The target is a bacterial beta-hydroxyacyl-(acyl-carrier-protein) dehydratase of the FabA/FabZ family, enzymes that help build fatty acids. The binding site runs along the edge of a beta strand rich in arginine and phenylalanine, and extends to the start of a helix and some nearby loops.

Target sequence: MRPQPRPEAPVEGFFRFDPEAPLYREHFPGNPVVPGTLIIHAFLELLEPTGPWQPRRFRFLRFVPPGEYRYTVEPVEPGCVRCCLWRDGTAAVRGECVR

The starting design was a 67-residue minibinder: GKEKKKIMEVEVEMMDDKGNMHEAILEFYIDENGKKSVHVKAPSRETLELAIMFQGLGNIPVSYEFV

The predicted pose of the binder on its target:
């Protein structure tokens, strides 16, 4: 049995974006890139047990090829968390989710 | 009906190859048949093109509005 903590505490883990997913044939041929919308949905899915959450001010700093990437979710104030996806030690995506 | 339903709205910022940030608002819709579309509120065509590239919009219908 796994406890389901509230997102009031810092959370980290890994997202995996499967390089074999058919969507990369169209986004983009020869240059696969994880869609930002998929990254936002990954965070929303992670946060769903304590939801509903709304994404806010997501910054896309670097393209993200398929693969495995560390994420962090940190509380910044009641009802607001900061979401980051890390690539090579720097933030590739940074945003907030609010409820 | 034949109407689209807004399912999500998000403010995004996207960095171009010169290091400049571009701001846009993405409104996500789904119609009665489950087909997805996006309306992009952007200040320029350059920003719209970045949104298409970063957000994976090249495989769904896109409409836009310059603001």
């Amino acid at each position: 049995m796994r406890p389901q903590p509230r997102p009031e505490a810092p959370v980290e883990g890994f997202f995996r974006f499967d390089p074999e997913a058919p969507l990369y044939r169209e986004h983009f041929p020869g240059n696969p890139v994880v869609p930002g919308t998929l990254i936002i949905h990954a965070f929303l899915e992670l946060l769903e047990p304590t939801g509903p959450w709304q994404p806010r001010r997501f910054r896309f700093l670097r393209f993200v090829p398929p693969g495995e990437y560390r994420y962090t979710v940190e509380p910044v104030e009641p009802g607001c968390v900061r979401c980051c996806l890390w690539r090579d030690g720097t933030a590739a995506v940074r945003g907030e989710c609010v409820r | 009906g034949k109407e689209k339903k807004k399912i999500m709205e998000v403010e995004v910022e996207m960095m171009d190859d010169k290091g400049n940030m571009h701001e846009a608002i993405l409104e996500f819709y789904i119609d009665e048949n489950g087909k997805k579309s996006v309306h992009v509120k952007a200040p320029s065509r350059e920003t719209l093109e970045l949104a298409i590239m970063f957000q994976g919009l090249g495989n769904i219908p896109v409409s836009y509005e310059f603001v």

All structures and binding effects described here were computed, and none was measured in an experiment.

In the starting model, the binder's first strand paired with the target's strand, with backbone hydrogen bonds running from binder E11, E13 and M15 to the target's R57 to F60 stretch. Binder M53, F54 and Q55, on a helix, met target H27, F28, G36, T37, F60 and F63. Each variant was built on the running best and compared with it.

The first variant changed E to W at position 13, and predicted binding stayed about the same. The glutamate, on the binder's first strand, had formed a salt bridge with target R59. Tryptophan gave that up but lay against target R57 and R59 and kept the backbone hydrogen bonds to F58 and F60. Contact with the long arginine side chains may have offset the lost charge pair. The change was not kept.

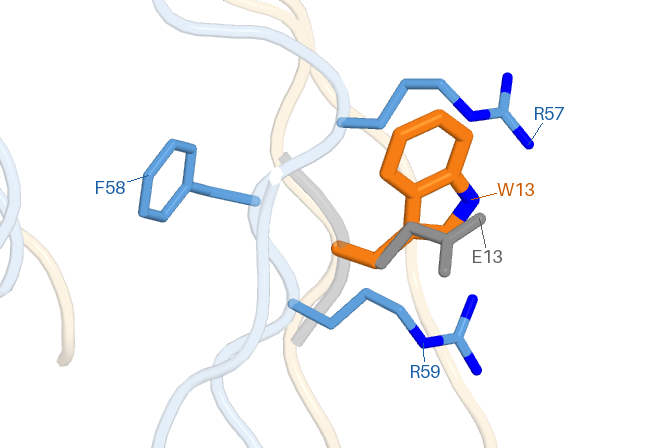
E to W at position 13, with the old side chain in gray, the new one in orange and target R57, F58 and R59 in blue. Throughout, dashed lines are the polar contacts of just the one model drawn; the text goes by what most predictions agree on, which may be fewer bonds.

Changing V to E at position 10 made the modelled interaction far weaker. This first-strand valine had rested on target P55, whereas glutamate only grazed target I40. Elsewhere, binder M8 lost its contact with target P55, binder F28 came away from target T37, and binder E11 lost its backbone bond to target F58. A charge in this nonpolar spot probably unsettled the strand, and valine stayed.

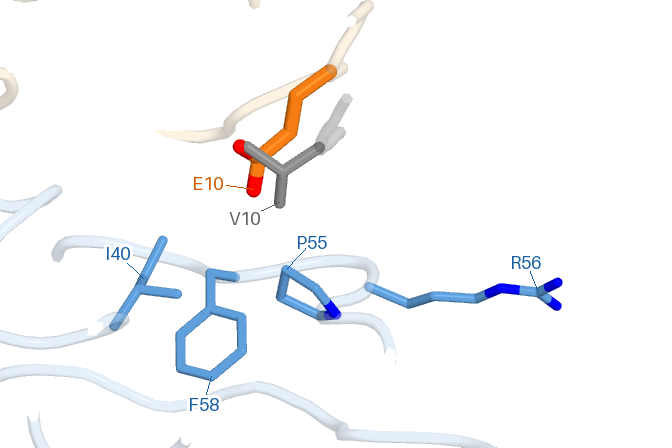
V to E at position 10, shown with target I40, P55, R56 and F58.

With G to P at position 56, the design was predicted to bind more weakly. The glycine, in the loop after the binder's helix, had brushed target H27 and P35, while proline brushed P35 and T37. Binder F54 also picked up target R62. These contacts explain little, though proline's ring may have restricted a turn that glycine makes easily. The starting design remained the running best.

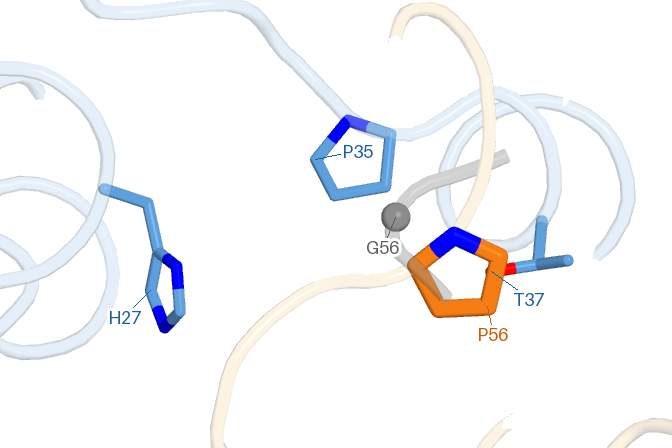
G to P at position 56, near target H27, P35 and T37.

Next came E to Q at position 9, and the modelled interaction got stronger. This swap removed a negative charge from the first strand with little change in size. Both residues made only faint contact with target P55, so the contacts do not account for the gain. The Q9 design became the running best.

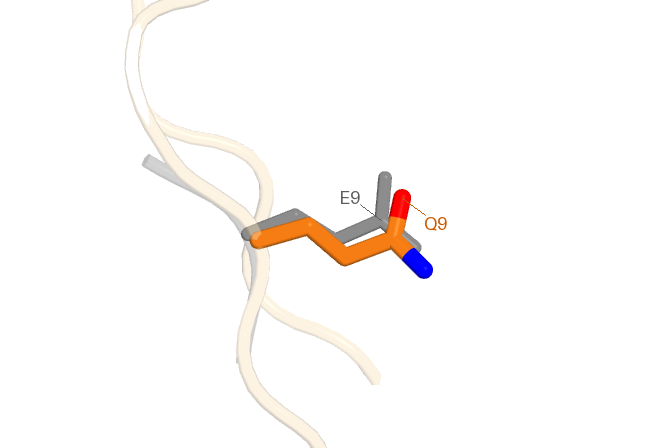
E to Q at position 9, with no target residue close enough to be drawn.

A variant combining F to E at position 54 with L to E at position 57 was predicted to bind more weakly. On the helix, binder E54 kept phenylalanine's backbone bond to target G36 and its contacts with F60 and F63. In the following loop, where leucine had just reached target T37, binder E57 lay against target P35 and T37 and hydrogen-bonded to T37 and the L38 backbone. Binder M8 and F28 gained contacts too, while binder E11 no longer leaned on target R57. The cost of placing a charge among aromatic rings may have outweighed the additions, but neither change was tested alone. Both were dropped.

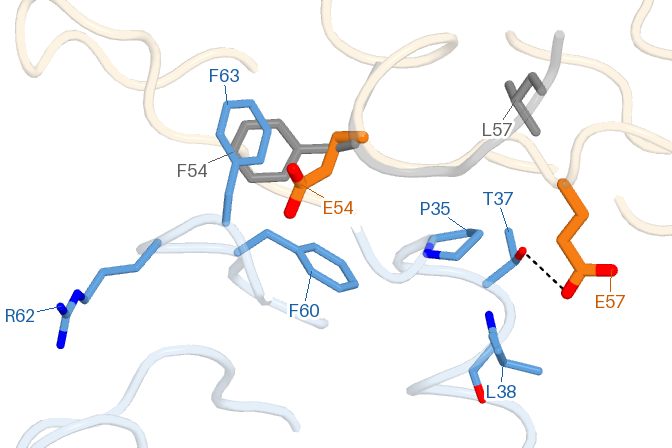
F to E at position 54 and L to E at position 57, among target P35, T37, L38, F60, R62 and F63.

Changing E to D at position 13 left predicted binding essentially level. In the running best, the glutamate formed salt bridges with both target R57 and R59. The shorter aspartate preserved these and the strand pairing, which probably explains the tie. Glutamate was retained.

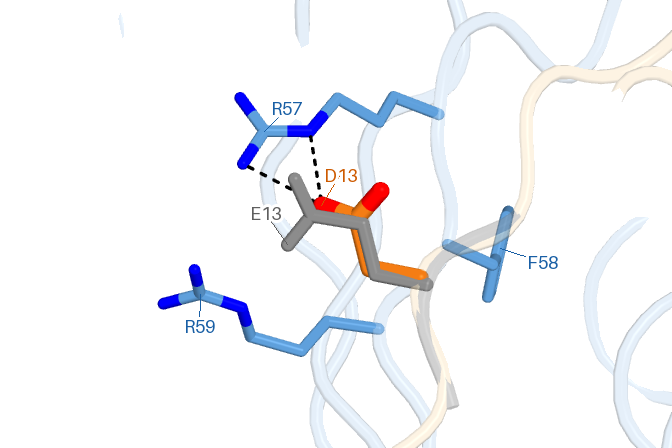
E to D at position 13, beside target R57, F58 and R59.

After N to K at position 59, the modelled interaction was about as strong as before. The asparagine, in a binder loop, had made only glancing contact with target E26, and lysine formed a salt bridge to it. Such pairs often yield little when water already solvates both charges, as may have been the case here. The change was set aside.

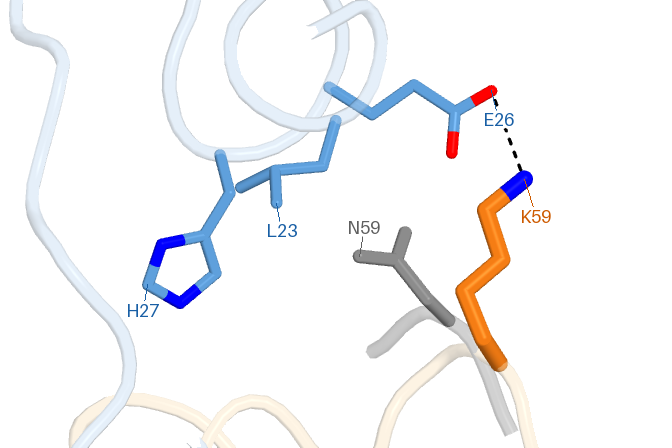
N to K at binder position 59, with target L23, E26 and H27.

The change from I to M at position 52 made no real difference to predicted binding. Either side chain at this helix position only skimmed target H27, suggesting that the more flexible methionine had little to grip. Binder F54 gained a contact with target R62, but the running best stood.

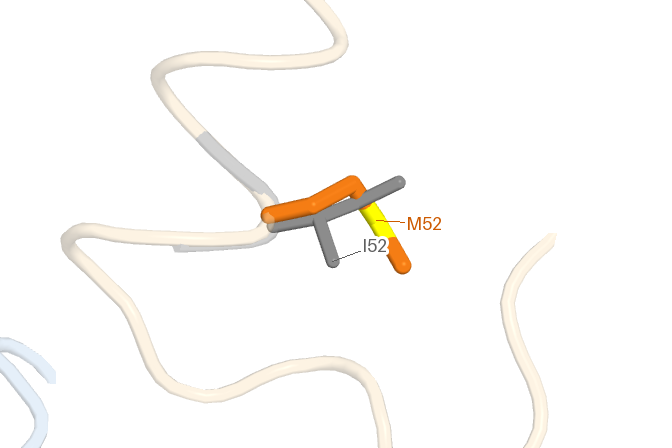
I to M at position 52, with no target residue near enough to appear.

With Q to M at position 55, the design was predicted to bind more tightly. The glutamine, at the end of the binder's helix, had sat against target G36 and F60 and hydrogen-bonded with T37, partly through its side chain. Methionine kept the G36 and F60 contacts, added packing against T37, and hydrogen-bonded to that residue through the binder's backbone. A nonpolar side chain of similar length seems better suited to this niche beside an aromatic ring, with the backbone meeting the polar needs. M55 joined Q9 in the running best.

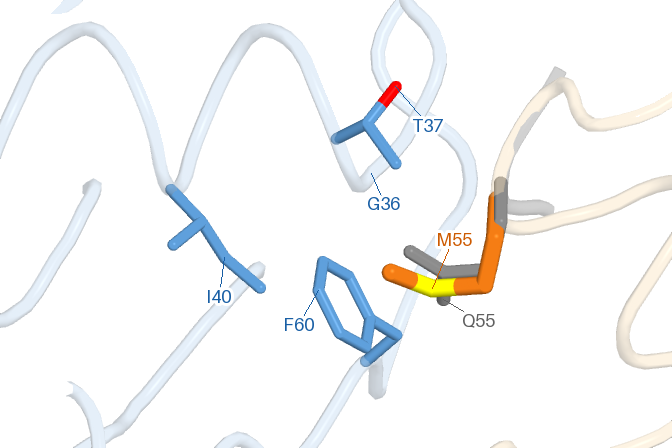
Q to M at position 55, shown with target G36, T37, I40 and F60.

On this new background, E to D at position 13 was tried again, and the modelled interaction held steady. Aspartate once more matched glutamate's salt bridges to target R57 and R59 and its backbone bonds to F58 and F60. It was not carried forward.

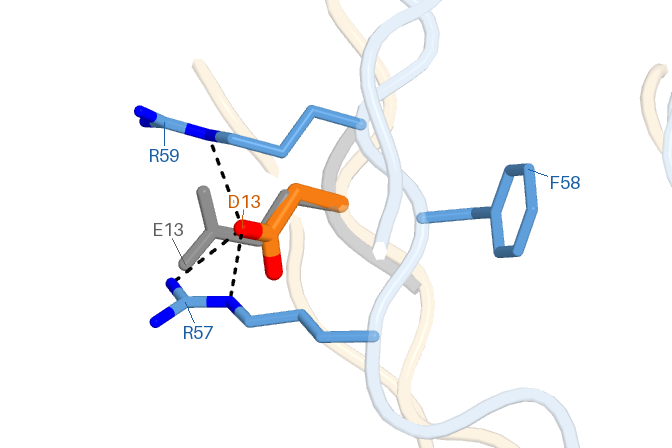
E to D at position 13, alongside target R57, F58 and R59.

Changing E to P at position 3 left predicted binding much as it was. Neither residue in this loop near the binder's N terminus made lasting contact with the target, so stiffening the chain there presumably mattered little. Glutamate stayed.

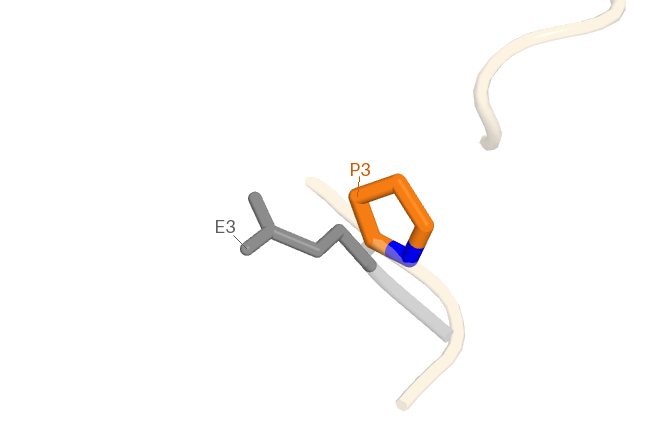
E to P at position 3, too far from the target for any of its residues to be drawn.

Pairing F to L at position 54 with L to A at position 57 weakened the modelled interaction. Binder L54 kept the backbone bond to target G36 and the contact with F63, but no longer reached F60 as phenylalanine had. Alanine at 57 lost the light touch on target T37. Thinner packing is a plausible cause, although the two effects cannot be separated. Neither change was kept.

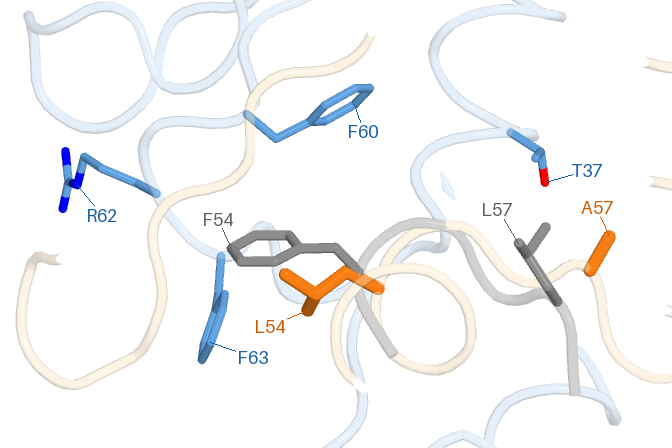
F to L at position 54 and L to A at position 57, with target T37, F60, R62 and F63.

The variant with E to N at position 13 was predicted to bind about as tightly as the running best. Neutral asparagine lost the salt bridges to target R57 and R59, yet still lay against R59 and paired with the backbone of F58 and F60. This suggests that the bridges contributed little overall. The change was not adopted.

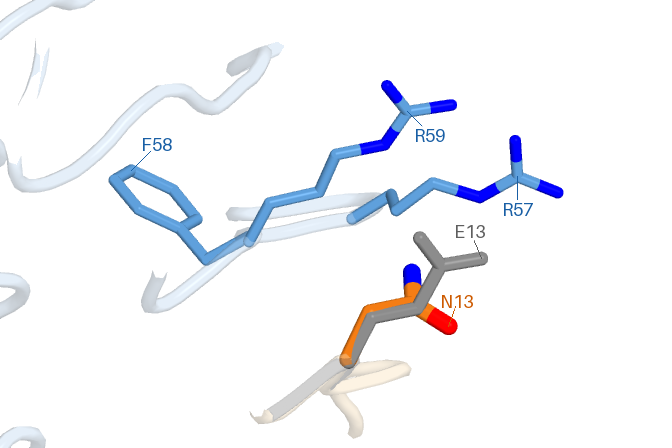
E to N at position 13, next to target R57, F58 and R59.

Together, V to F at position 10 and M to Y at position 15 left the modelled interaction roughly unchanged. On the first strand, phenylalanine kept the contacts valine now made with target I40 and P55, and added R56. Tyrosine still touched target L61 but lacked methionine's backbone bond to F60, while binder E23 gained a salt bridge with target R57. Gains and losses may have cancelled, or each may have been small. The pair was left behind.

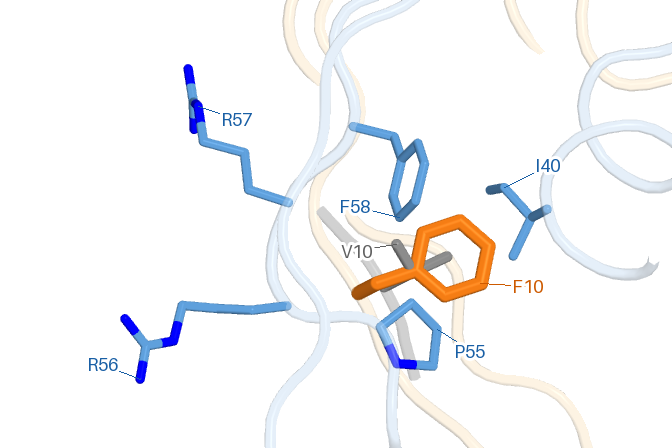
V to F at position 10, with target I40, P55, R56, R57 and F58.

With E to K at position 13, the modelled interaction got weaker. Lysine kept the strand pairing and the contact with target R59 but lost the salt bridges. Because asparagine had lost them without penalty, the likelier cause was repulsion between the new positive charge and target R57 and R59. Lysine was discarded.

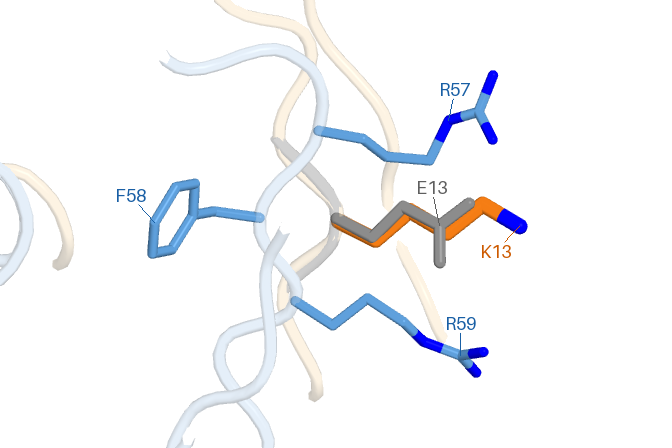
E to K at position 13, shown beside target R57, F58 and R59.

A variant with E to I at position 13 and F to V at position 54 was predicted to bind more tightly. Isoleucine traded the salt bridges for packing along target R57 and R59, with the strand pairing intact. Valine, though smaller than phenylalanine, kept the bond to target G36 and touched both F60 and F63. Isoleucine's branched side chain favors strands and may have steadied the paired edge, but neither change was isolated, so the credit belongs to the pair. Both were kept.

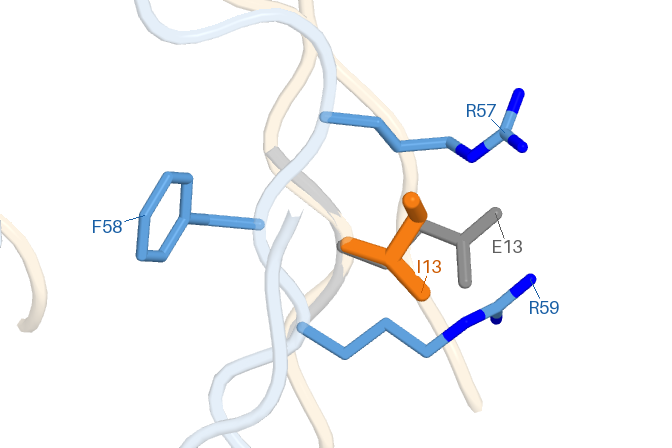
E to I at position 13, with target R57, F58 and R59.

That variant was the best overall. Carrying Q9, I13, V54 and M55, it had a confidently modelled interface and was predicted to bind far more tightly than the starting design.

Final sequence: GKEKKKIMQVEVIMMDDKGNMHEAILEFYIDENGKKSVHVKAPSRETLELAIMVMGLGNIPVSYEFV

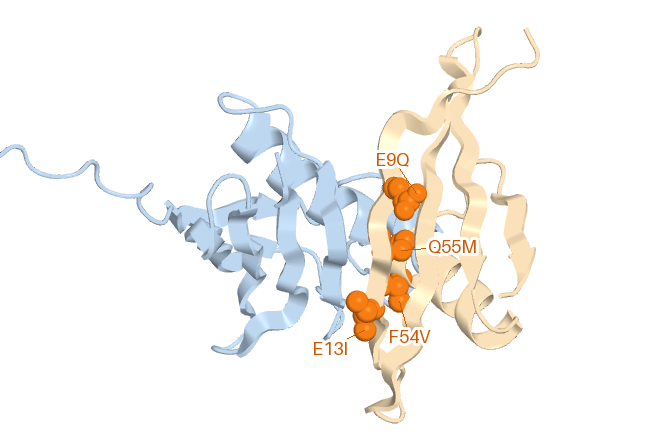
The whole final complex, with the target in pale blue, the binder in pale orange and the side chains that differ from the start as orange spheres.

For this target, the predictions favor a binder strand whose positions 11, 13 and 15 pair with the backbone of the target's R56 to F60 stretch. Nonpolar side chains support it, with binder positions 8 and 10 on target P55, positions 12 and 14 on target F60, and position 15 on target L61. Position 13 faces arginines but need not be acidic, and isoleucine served there in the best design. Glutamine was preferred to glutamate at position 9, for no reason visible in the contacts.

On the binder's helix, the predictions favor nonpolar residues at positions 53 to 55 that cover target F28, F60 and F63 while their backbone bonds to target H27, G36 and T37. Methionine at 55 has the clearest support. They argue against glutamate at binder position 10, lysine at 13 and proline at 56, and, less certainly because the changes came in pairs, against adding acidic residues or losing packing at 54 and 57.